Biochemist: The target is a DUF86 domain-containing protein from Nostoc: MTNPEDTMYSLKAEASLQEREIESQLQLAKQLTTQHPELALLYSWSLVEATLRLIAQKEELSLERFDPRYLVKKLAIEGVISKSEYQLLMNALPLRNSIAHGFKTTQITQNSVYELIELTEQLLRSLHTADEAD

The starting antibody Fv, with its heavy chain (HC) and light chain (LC) each numbered sequentially, is: VH: QVQLVQSGSELKKPGASVRISCKASGYSLIFRAMNWVRQAPGQGLEWMGWIIARMSKRTYAQAFTGRFVFSLDTSVNTAYLQINSLEAGDTAVYYCARSNGFDGYYFLYWGQGTLVTVSS VL: QSALTQPPSASGSPGQSVTISCTGTSSDIGGYDGVSWYQQHPGSAPKLIIYEVSTRPSGVPDRFSGSKSGNTASLTVSGLQAEDEADYYCSSGAAGDTIVFGGGTKLTVL

Folding the sequences together gives this model.
């Protein structure tokens, strides 16, 4: 470990790499949506969750629990995400959980996956803008 | 520690413009809505509207849909209220206030207020 | 001509309870859980004392309480103290993604 300034630079560089990785994986999720919407939902959820955690870190919010339901509620209570964004995420989470446990569901549509992808893209753009202001 | 610090009082003539600043610290303006609230001398609070940077959205209360302009400069984490074509009736204290909570309907953090006086 | 109606004044003696009403419509108080109350002393910015109908922020004494029934929200100040003398404003979310304030109530401690 070097001096504190070097540690801060290293943390910012790590966050930028994570943001770029999420962005590239979102393009893959878009490509999968038409033919593999269940896989696309799983990918998109992982990407939005990672993005939300980066935002929580940027906003210095204490996350006392790791479960995704807590994360989404915490960000909504803190005013970071809107009511409509909260509802979109809370509607998607049970579907993602069903797929992860191996259950087939008929409630997944291409539009619901695209909405999650678009939300993730909007949140990433905002995070990038906030990073540049630092 | 969230803090909102507004620019100082202004004395203006009718027809001029004024721009009030509200510098935020302790959080990023990009993620939460900033509200403007007017209070004329001896009068109550009036919600003027809000601006949400990450959604590129400005909402103005009906009474404020003309001469009043909200903007942000995210590079200095500062919100602005511009009032054009000032009238004597614009004399008031103007507050910035940050939205809090699930729907953004309450304000835990307020600026100290900026008095704008419009007189001949 | 505020969107929410409050009595212009209220009063009580130290130790008493005072309730301030805030009446709106189904397009604001009746349709939204985002009802809040603000206390304002002369020369100061408003201070949030109740949000989401009945929740107190950290640091607000529990003698302040809020409730809602239909289109009317209420703020009750129990154990009235001299420092409670101030202007009180209710607010609510409203149709069209907007916020409305009440006209304010001047609370006098006798």
């Amino acid at each position: 470990m070097t001096n504190p300034e070097d540690t801060m630079y290293s943390l910012k560089a790590e966050a930028s790499l994570q943001e770029r990785e999420i962005e590239s994986q979102l393009q893959l999720a878009k490509q999968l949506t038409t033919q593999h919407p269940e896989l696309a939902l799983l990918y998109s959820w992982s990407l939005v969750e990672a993005t939300l955690r980066l935002i929580a870190q940027k906003e210095e919010l204490s996350l006392e629990r790791f479960d995704p339901r807590y994360l989404v509620k915490k960000l909504a209570i803190e005013g970071v995400i809107s009511k409509s964004e909260y509802q979109l995420l809370m509607n998607a989470l049970p579907l993602r959980n069903s797929i992860a446990h191996g259950f087939k569901t008929t409630q997944i549509t291409q539009n619901s996956v695209y909405e999650l992808i678009e939300l993730t893209e909007q949140l990433l753009r905002s995070l990038h803008t906030a990073d540049e202001a630092d | 520690q969230v803090q909102l610090v507004q620019s100082g009082s202004e004395l203006k003539k009718p027809g001029a413009s004024v721009r009030i600043s509200c510098k935020a610290s302790g959080y990023s303006l990009i993620f939460r809505a900033m509200n403007w609230v007017r209070q004329a001398p001896g009068q109550g609070l009036e919600w003027m509207g809000w601006i949400i940077a990450r959604m590129s959205k400005r909402t103005y209360a009906q009474a404020f849909t003309g001469r009043f302009v909200f903007s942000l400069d995210t590079s200095v984490n500062t919100a602005y209220l511009q009032i054009n074509s000032l009238e004597a009736g614009d004399t008031a204290v103007y507050y910035c206030a940050r939205s809090n909570g699930f729907d953004g309907y309450y304000f835990l953090y307020w600026g100290q207020g900026t008095l704008v006086t419009v007189s001949s | 001509q505020s969107a929410l109606t409050q009595p212009p004044s209220a009063s009580g003696s130290p130790g008493q309870s005072v309730t301030i009403s805030c009446t709106g419509t189904s397009s604001d108080i009746g349709g939204y859980d985002g009802v809040s109350w603000y206390q304002q002393h002369p020369g100061s910015a408003p201070k949030l004392i109740i949000y989401e109908v009945s929740t107190r922020p950290s640091g607000v004494p529990d003698r302040f309480s809020g409730s809602k029934s239909g289109n009317t929200a209420s703020l009750t100040v129990s154990g009235l103290q001299a420092e409670d003398e101030a202007d009180y404003y209710c607010s609510s979310g409203a149709a069209g993604d907007t916020i409305v304030f009440g006209g304010g109530t001047k609370l006098t401690v006798l």

Structural biologist: All structures and outcomes here are computed rather than measured, so they are plausible but unverified.

Biochemist: What does HC G101H/D103P do in the first round?

Structural biologist: Predicted binding is improved, making this the reference. Both edits lie in CDR-H3. HC Gly101 has a backbone hydrogen bond with target Ile77, whereas histidine only grazes target Ala76, and position 103 loses its faint contact with target Lys83. The benefit may be indirect: HC Ile30 gains packing on target Ala130, and HC Phe31 on target Leu127.

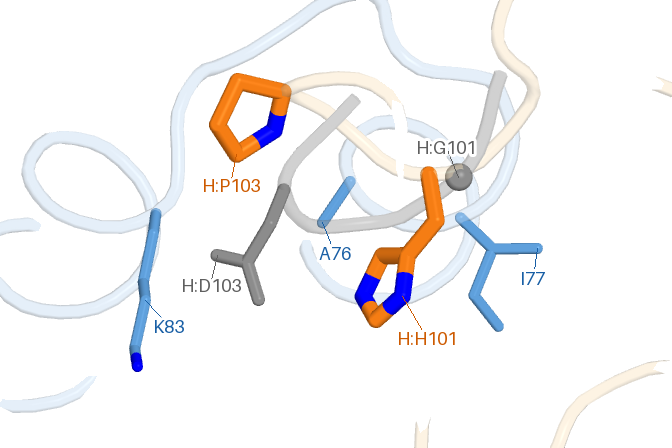
HC G101H/D103P near target Ala76, Ile77 and Lys83, with old side chains gray, new ones orange and target residues blue. Throughout, dashed lines are the polar contacts of just the one model drawn; some don't hold up in repeat predictions, and the text doesn't count them.

Biochemist: And HC F31A/R98Q?

Structural biologist: Predicted affinity falls sharply, and no reliable pose emerges. HC Phe31, in CDR-H1, rests against target Ile55, Glu59, Ser126, Leu127 and Ala130, while HC Arg98 only brushes target Glu78. Losing the ring is the likelier cause, since alanine cannot fill its space.

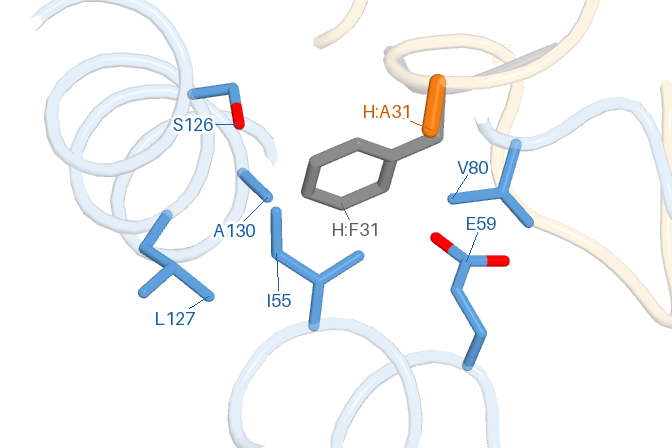
HC F31A with target Ile55, Glu59, Ser126, Leu127 and Ala130.

Biochemist: How about HC R32T/M55L?

Structural biologist: It is expected to reduce affinity. HC Arg32 forms salt bridges with target Glu59 and Glu78 and hydrogen-bonds to the latter's backbone. Short, neutral threonine keeps only the packing on target Gly79, which probably explains the decline. In CDR-H2, leucine also sits more loosely against target Ser82 than HC Met55 does.

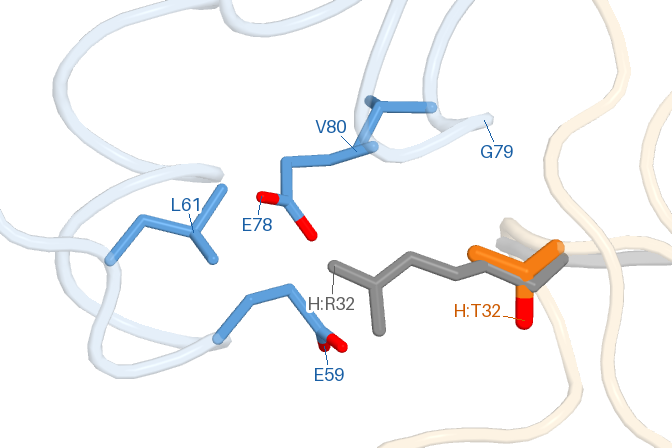
HC R32T with target Glu59, Glu78, Gly79 and Val80.

Biochemist: What about HC S28H with LC A95S?

Structural biologist: Predicted affinity rises substantially, and both edits enter the reference. HC Ser28 offers just a backbone hydrogen bond to target Glu59. Histidine keeps that, adds hydrogen bonds to target Glu59 and Asp134, and lies against target Lys58, Glu59 and Ala130. LC position 95 makes no lasting contact either way, so I suspect the histidine, whose ring can both pack and donate hydrogen bonds to acids.

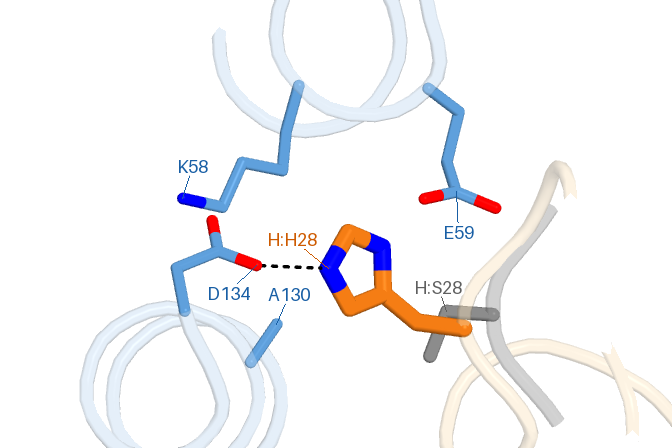
HC S28H with target Lys58, Glu59, Ala130 and Asp134.

Biochemist: Next is HC F31E/N100D.

Structural biologist: That scores far below the reference, with no dependable pose. Glutamate would put a charge into the partly hydrophobic site of HC Phe31, beside target Glu59. HC Asn100 only skims target Ala76, Ile77 and Gly79, but aspartate there adds more negative charge near an acidic surface.

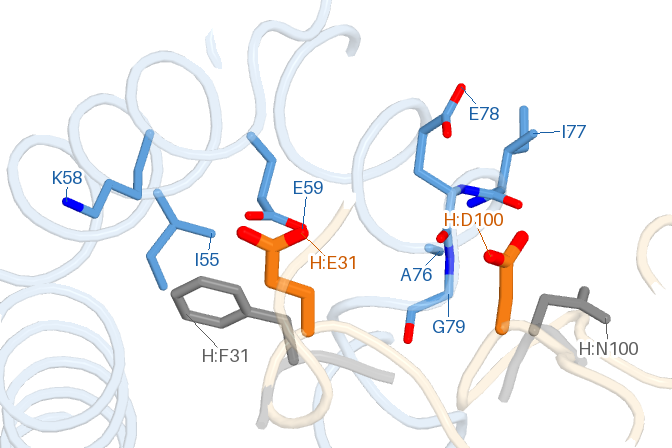
HC F31E/N100D laid onto the earlier pose, with target Ile55, Glu59, Ala76, Ile77 and Gly79.

Biochemist: How does HC H28W/R32Q fare?

Structural biologist: Predicted binding is greatly reduced. Tryptophan packs on target Lys58, Ala130, Ala133 and Asp134 but loses the histidine's side-chain hydrogen bonds. Glutamine hydrogen-bonds to target Glu59 and the Glu78 backbone, yet cannot form salt bridges. Bulk and neutral polarity seem poor substitutes around these acids.

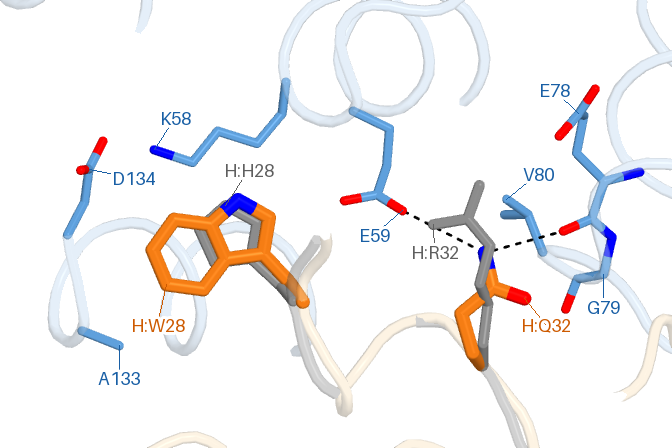
HC H28W/R32Q with target Lys58, Glu59, Glu78, Ala133 and Asp134.

Biochemist: And HC L29I/F107L with LC T55K?

Structural biologist: Predicted binding is unchanged, so the reference stays. None of these positions has a stable target contact before or after, although HC His101 loses its packing on target Gly79.

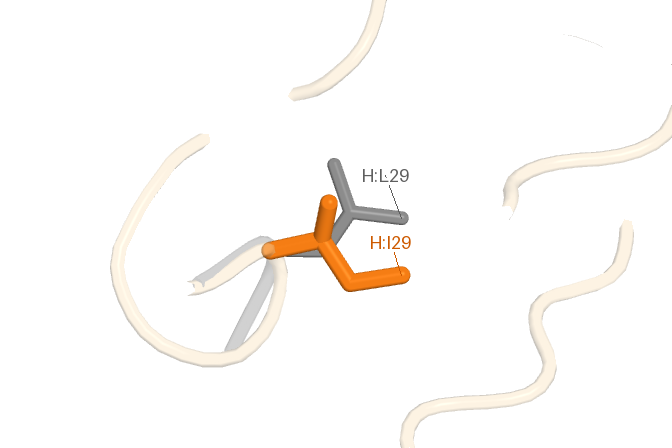
HC L29I, with no target residue close enough to draw.

Biochemist: What happens with HC F31S/R54I?

Structural biologist: It is predicted to be very harmful, and the pose becomes uncertain. Besides the HC Phe31 ring, this removes HC Arg54 in CDR-H2, which forms a salt bridge with target Glu85, hydrogen-bonds to the target's Val80 backbone and packs on its Leu123 and Ser126. Isoleucine's side chain can supply neither polar interaction.

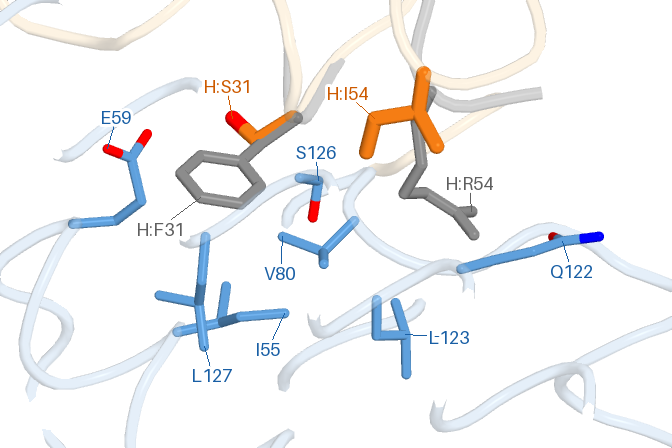
HC F31S/R54I laid onto the earlier pose, with target Ile55, Val80, Leu123, Ser126 and Leu127.

Biochemist: And HC F31V/R32Y?

Structural biologist: Predicted affinity drops steeply. Valine touches target Glu59 and Val80 but misses the ring's other partners, including Ile55 and Leu127. Tyrosine lies along target Glu59 and Glu78 to Val80 without arginine's salt bridges or hydrogen bond. New backbone hydrogen bonds to target Arg125 and Ala76 apparently cannot compensate.

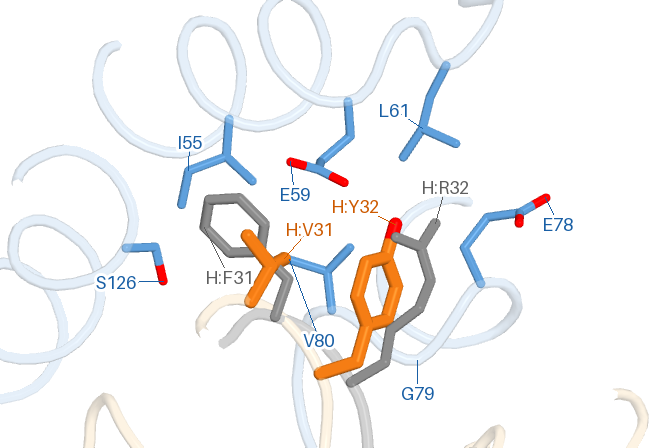
HC F31V/R32Y with target Ile55, Glu59, Glu78, Gly79 and Val80.

Biochemist: What does HC H28S/N100L give?

Structural biologist: It scores well below the reference. Serine barely reaches target Glu59, giving up the histidine's packing and hydrogen bonds, which is probably the main cost. HC Leu100 gains a backbone hydrogen bond with target Gly79, but neighbouring HC His101 loses packing on target Gly79 and Ile81.

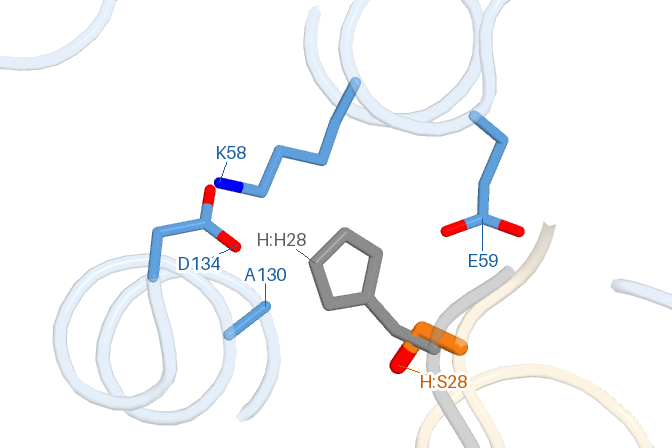
HC H28S with target Lys58, Glu59, Ala130 and Asp134.

Biochemist: How about HC L29I with LC T55K/T98R?

Structural biologist: It is predicted to be harmless but no help, and is not kept. Neither old nor new residues engage the target steadily, so the added positive charges have no partner there. HC Arg32 picks up packing on target Val80 without evident benefit.

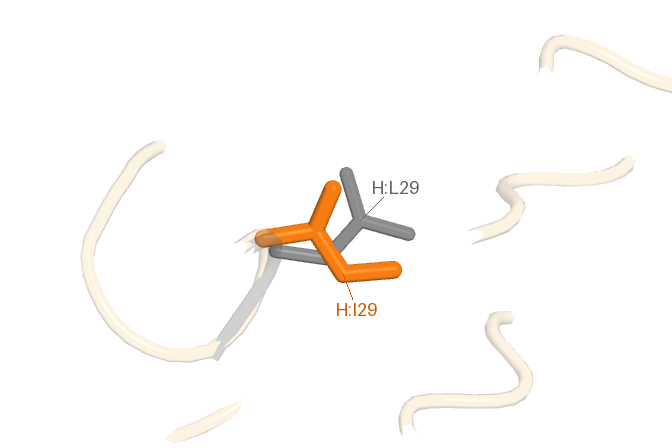
HC L29I, with no target residue within drawing range.

Biochemist: And HC P103S/G104P/F107L?

Structural biologist: This is expected to enhance affinity and becomes the reference. HC Pro103's packing on target Ile77 goes, and none of the new residues holds a target contact. However, HC His101 now hydrogen-bonds to the backbone of target Gly79 and Val80 and packs on Val80. Proline restricts the backbone, so moving it may reshape CDR-H3 favorably, even though HC Arg32 loses its salt bridge with target Glu78.

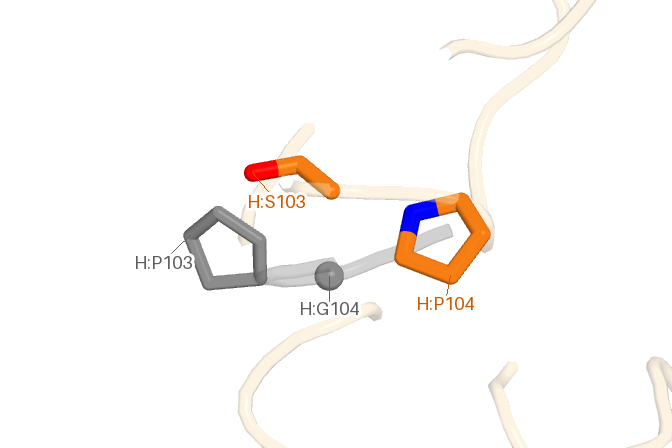
HC P103S/G104P with the old binder laid onto the new pose and no target residue close enough to draw.

Biochemist: What about HC I30H/M55N?

Structural biologist: Predicted binding is much reduced. HC Ile30 rests on target Ser126 and Thr129, whereas histidine shifts to Thr129 and Ala130. Asparagine loses HC Met55's light contacts with target Ser82, Glu85 and Gln122. Both edits make nonpolar side chains polar, but these modest contact changes don't fully explain so large a drop.

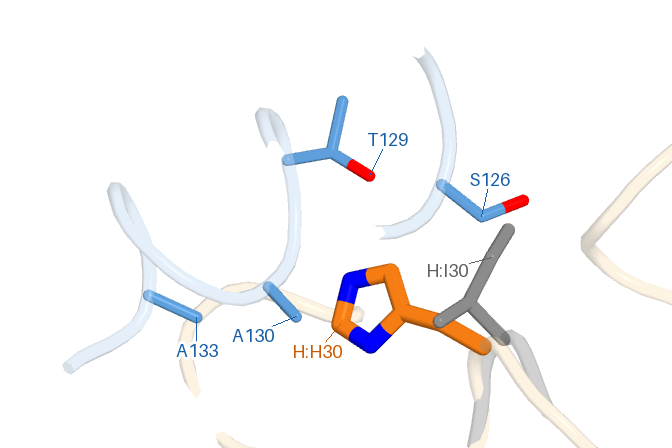
HC I30H with target Ser126, Thr129 and Ala130.

Biochemist: How does HC Y27F/F31I compare?

Structural biologist: It scores far below the reference. Either ring at HC position 27 just grazes target Glu59. HC Ile31 keeps target Ile55 and Glu59 and adds Val80, but loses Ser126, Leu127 and Ala130. HC His101 also lets go of target Val80. Hydrophobicity alone seems insufficient at position 31 without phenylalanine's reach.

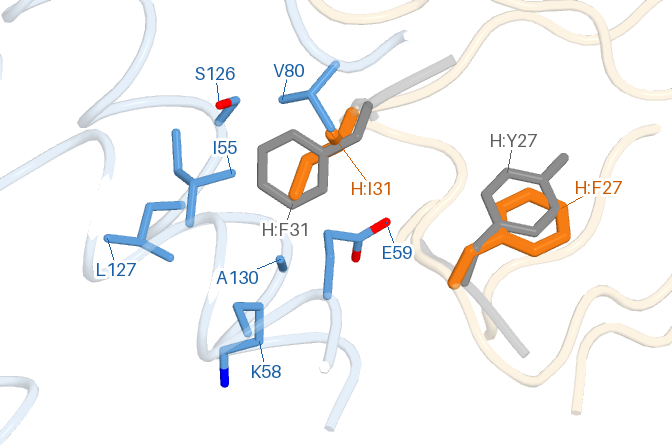
HC Y27F/F31I with target Ile55, Glu59, Val80, Ser126, Leu127 and Ala130.

Biochemist: And HC F31H/R54K/F102Y?

Structural biologist: Predicted affinity falls a long way, leaving no trustworthy pose. Histidine is smaller and more polar than HC Phe31. Lysine lacks the branched tip of HC Arg54, which now also hydrogen-bonds to target Gln122. Tyrosine adds a hydroxyl where HC Phe102 nestles against target Ala76, Lys83 and Tyr86. Any of them could be responsible.

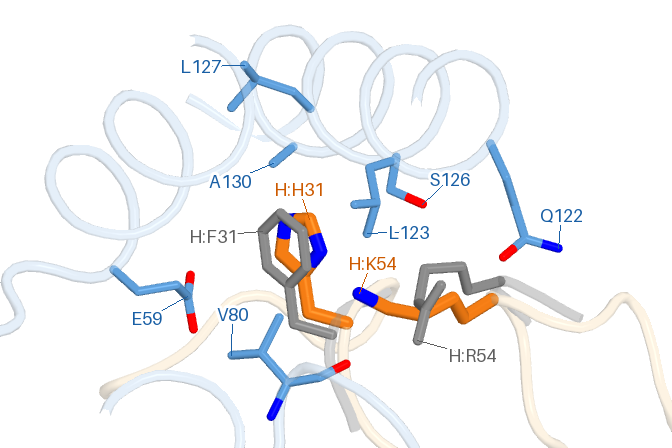
HC F31H/R54K laid onto the earlier pose, with target Val80, Gln122, Leu123, Ser126 and Leu127.

Biochemist: What comes of HC H28S/M55K?

Structural biologist: It is expected to reduce affinity markedly. HC Lys55 turns a glancing contact with target Glu85 into a salt bridge, but serine again forfeits the histidine's hold on target Lys58, Glu59, Ala130 and Asp134. Seeing this alongside a different partner edit strengthens the case for HC His28.

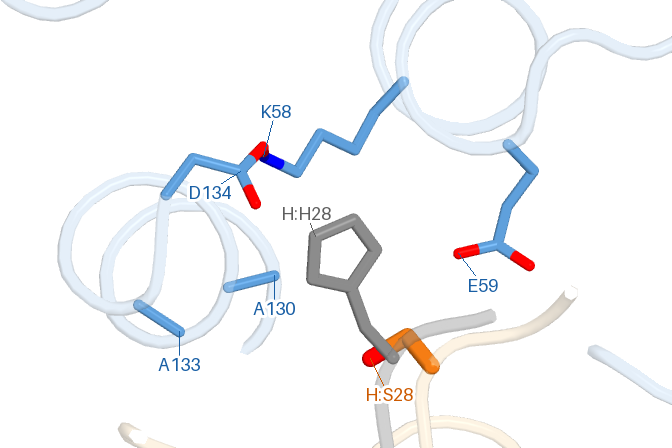
HC H28S with target Lys58, Glu59, Ala130 and Asp134.

Biochemist: And HC I30L/R54K?

Structural biologist: It is predicted to be strongly harmful, with no convincing pose. Lysine keeps the charge but probably cannot link target Val80, Glu85 and Gln122 as arginine does. Leucine's different branching may also disturb the fit on target Ser126 and Thr129.

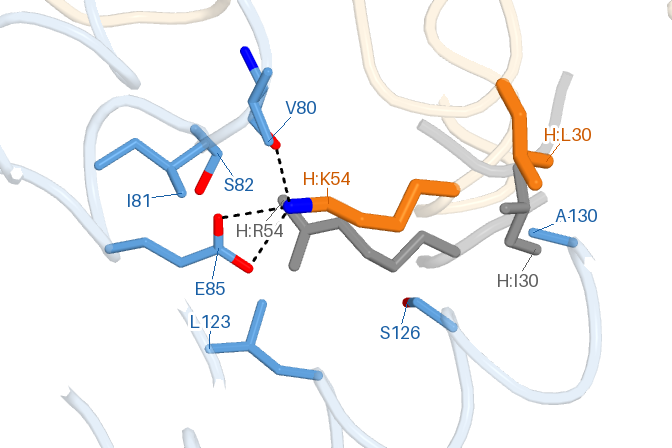
HC I30L/R54K laid onto the earlier pose, with target Val80, Glu85, Leu123 and Ser126.

Biochemist: Which design is best overall?

Structural biologist: The one carrying HC S28H/G101H/D103S/G104P/F107L and LC A95S. Its interface is confidently modelled, and its predicted binding is far better than the starting design's. Its sequence is: VH: QVQLVQSGSELKKPGASVRISCKASGYHLIFRAMNWVRQAPGQGLEWMGWIIARMSKRTYAQAFTGRFVFSLDTSVNTAYLQINSLEAGDTAVYYCARSNHFSPYYLLYWGQGTLVTVSS VL: QSALTQPPSASGSPGQSVTISCTGTSSDIGGYDGVSWYQQHPGSAPKLIIYEVSTRPSGVPDRFSGSKSGNTASLTVSGLQAEDEADYYCSSGASGDTIVFGGGTKLTVL

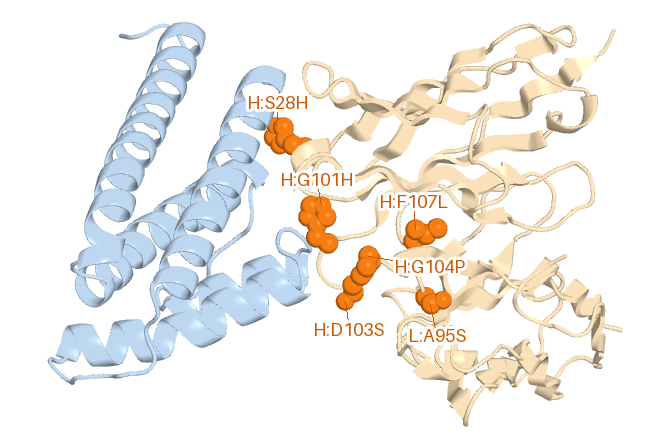
The final complex, with the target pale blue, the binder pale orange and side chains that differ from the start as orange spheres.

Biochemist: So what does this target want from a binder?

Structural biologist: The predictions favor an interface carried by the heavy chain, though edits always come in groups, so individual roles are inferred. In CDR-H1, they favor HC His28 for hydrogen bonding to target Glu59 and Asp134, nonpolar HC Ile30 against target Ser126 and Thr129, and the large hydrophobic ring of HC Phe31 spanning target Ile55 to Leu127. Arginine suits HC position 32, pairing with target Glu59, and HC position 54, linking target Glu85, Gln122 and the Val80 backbone. CDR-H3 does best when shaped so that HC His101 and Phe102 hydrogen-bond to the target backbone from Gly79 to Ile81, with the phenylalanine against target Ala76, Lys83 and Tyr86.

They argue against smaller or polar residues at HC position 31, replacing HC His28, and exchanging either arginine, even for lysine at position 54. Positive charge added to the light chain away from the contacts brings no predicted gain.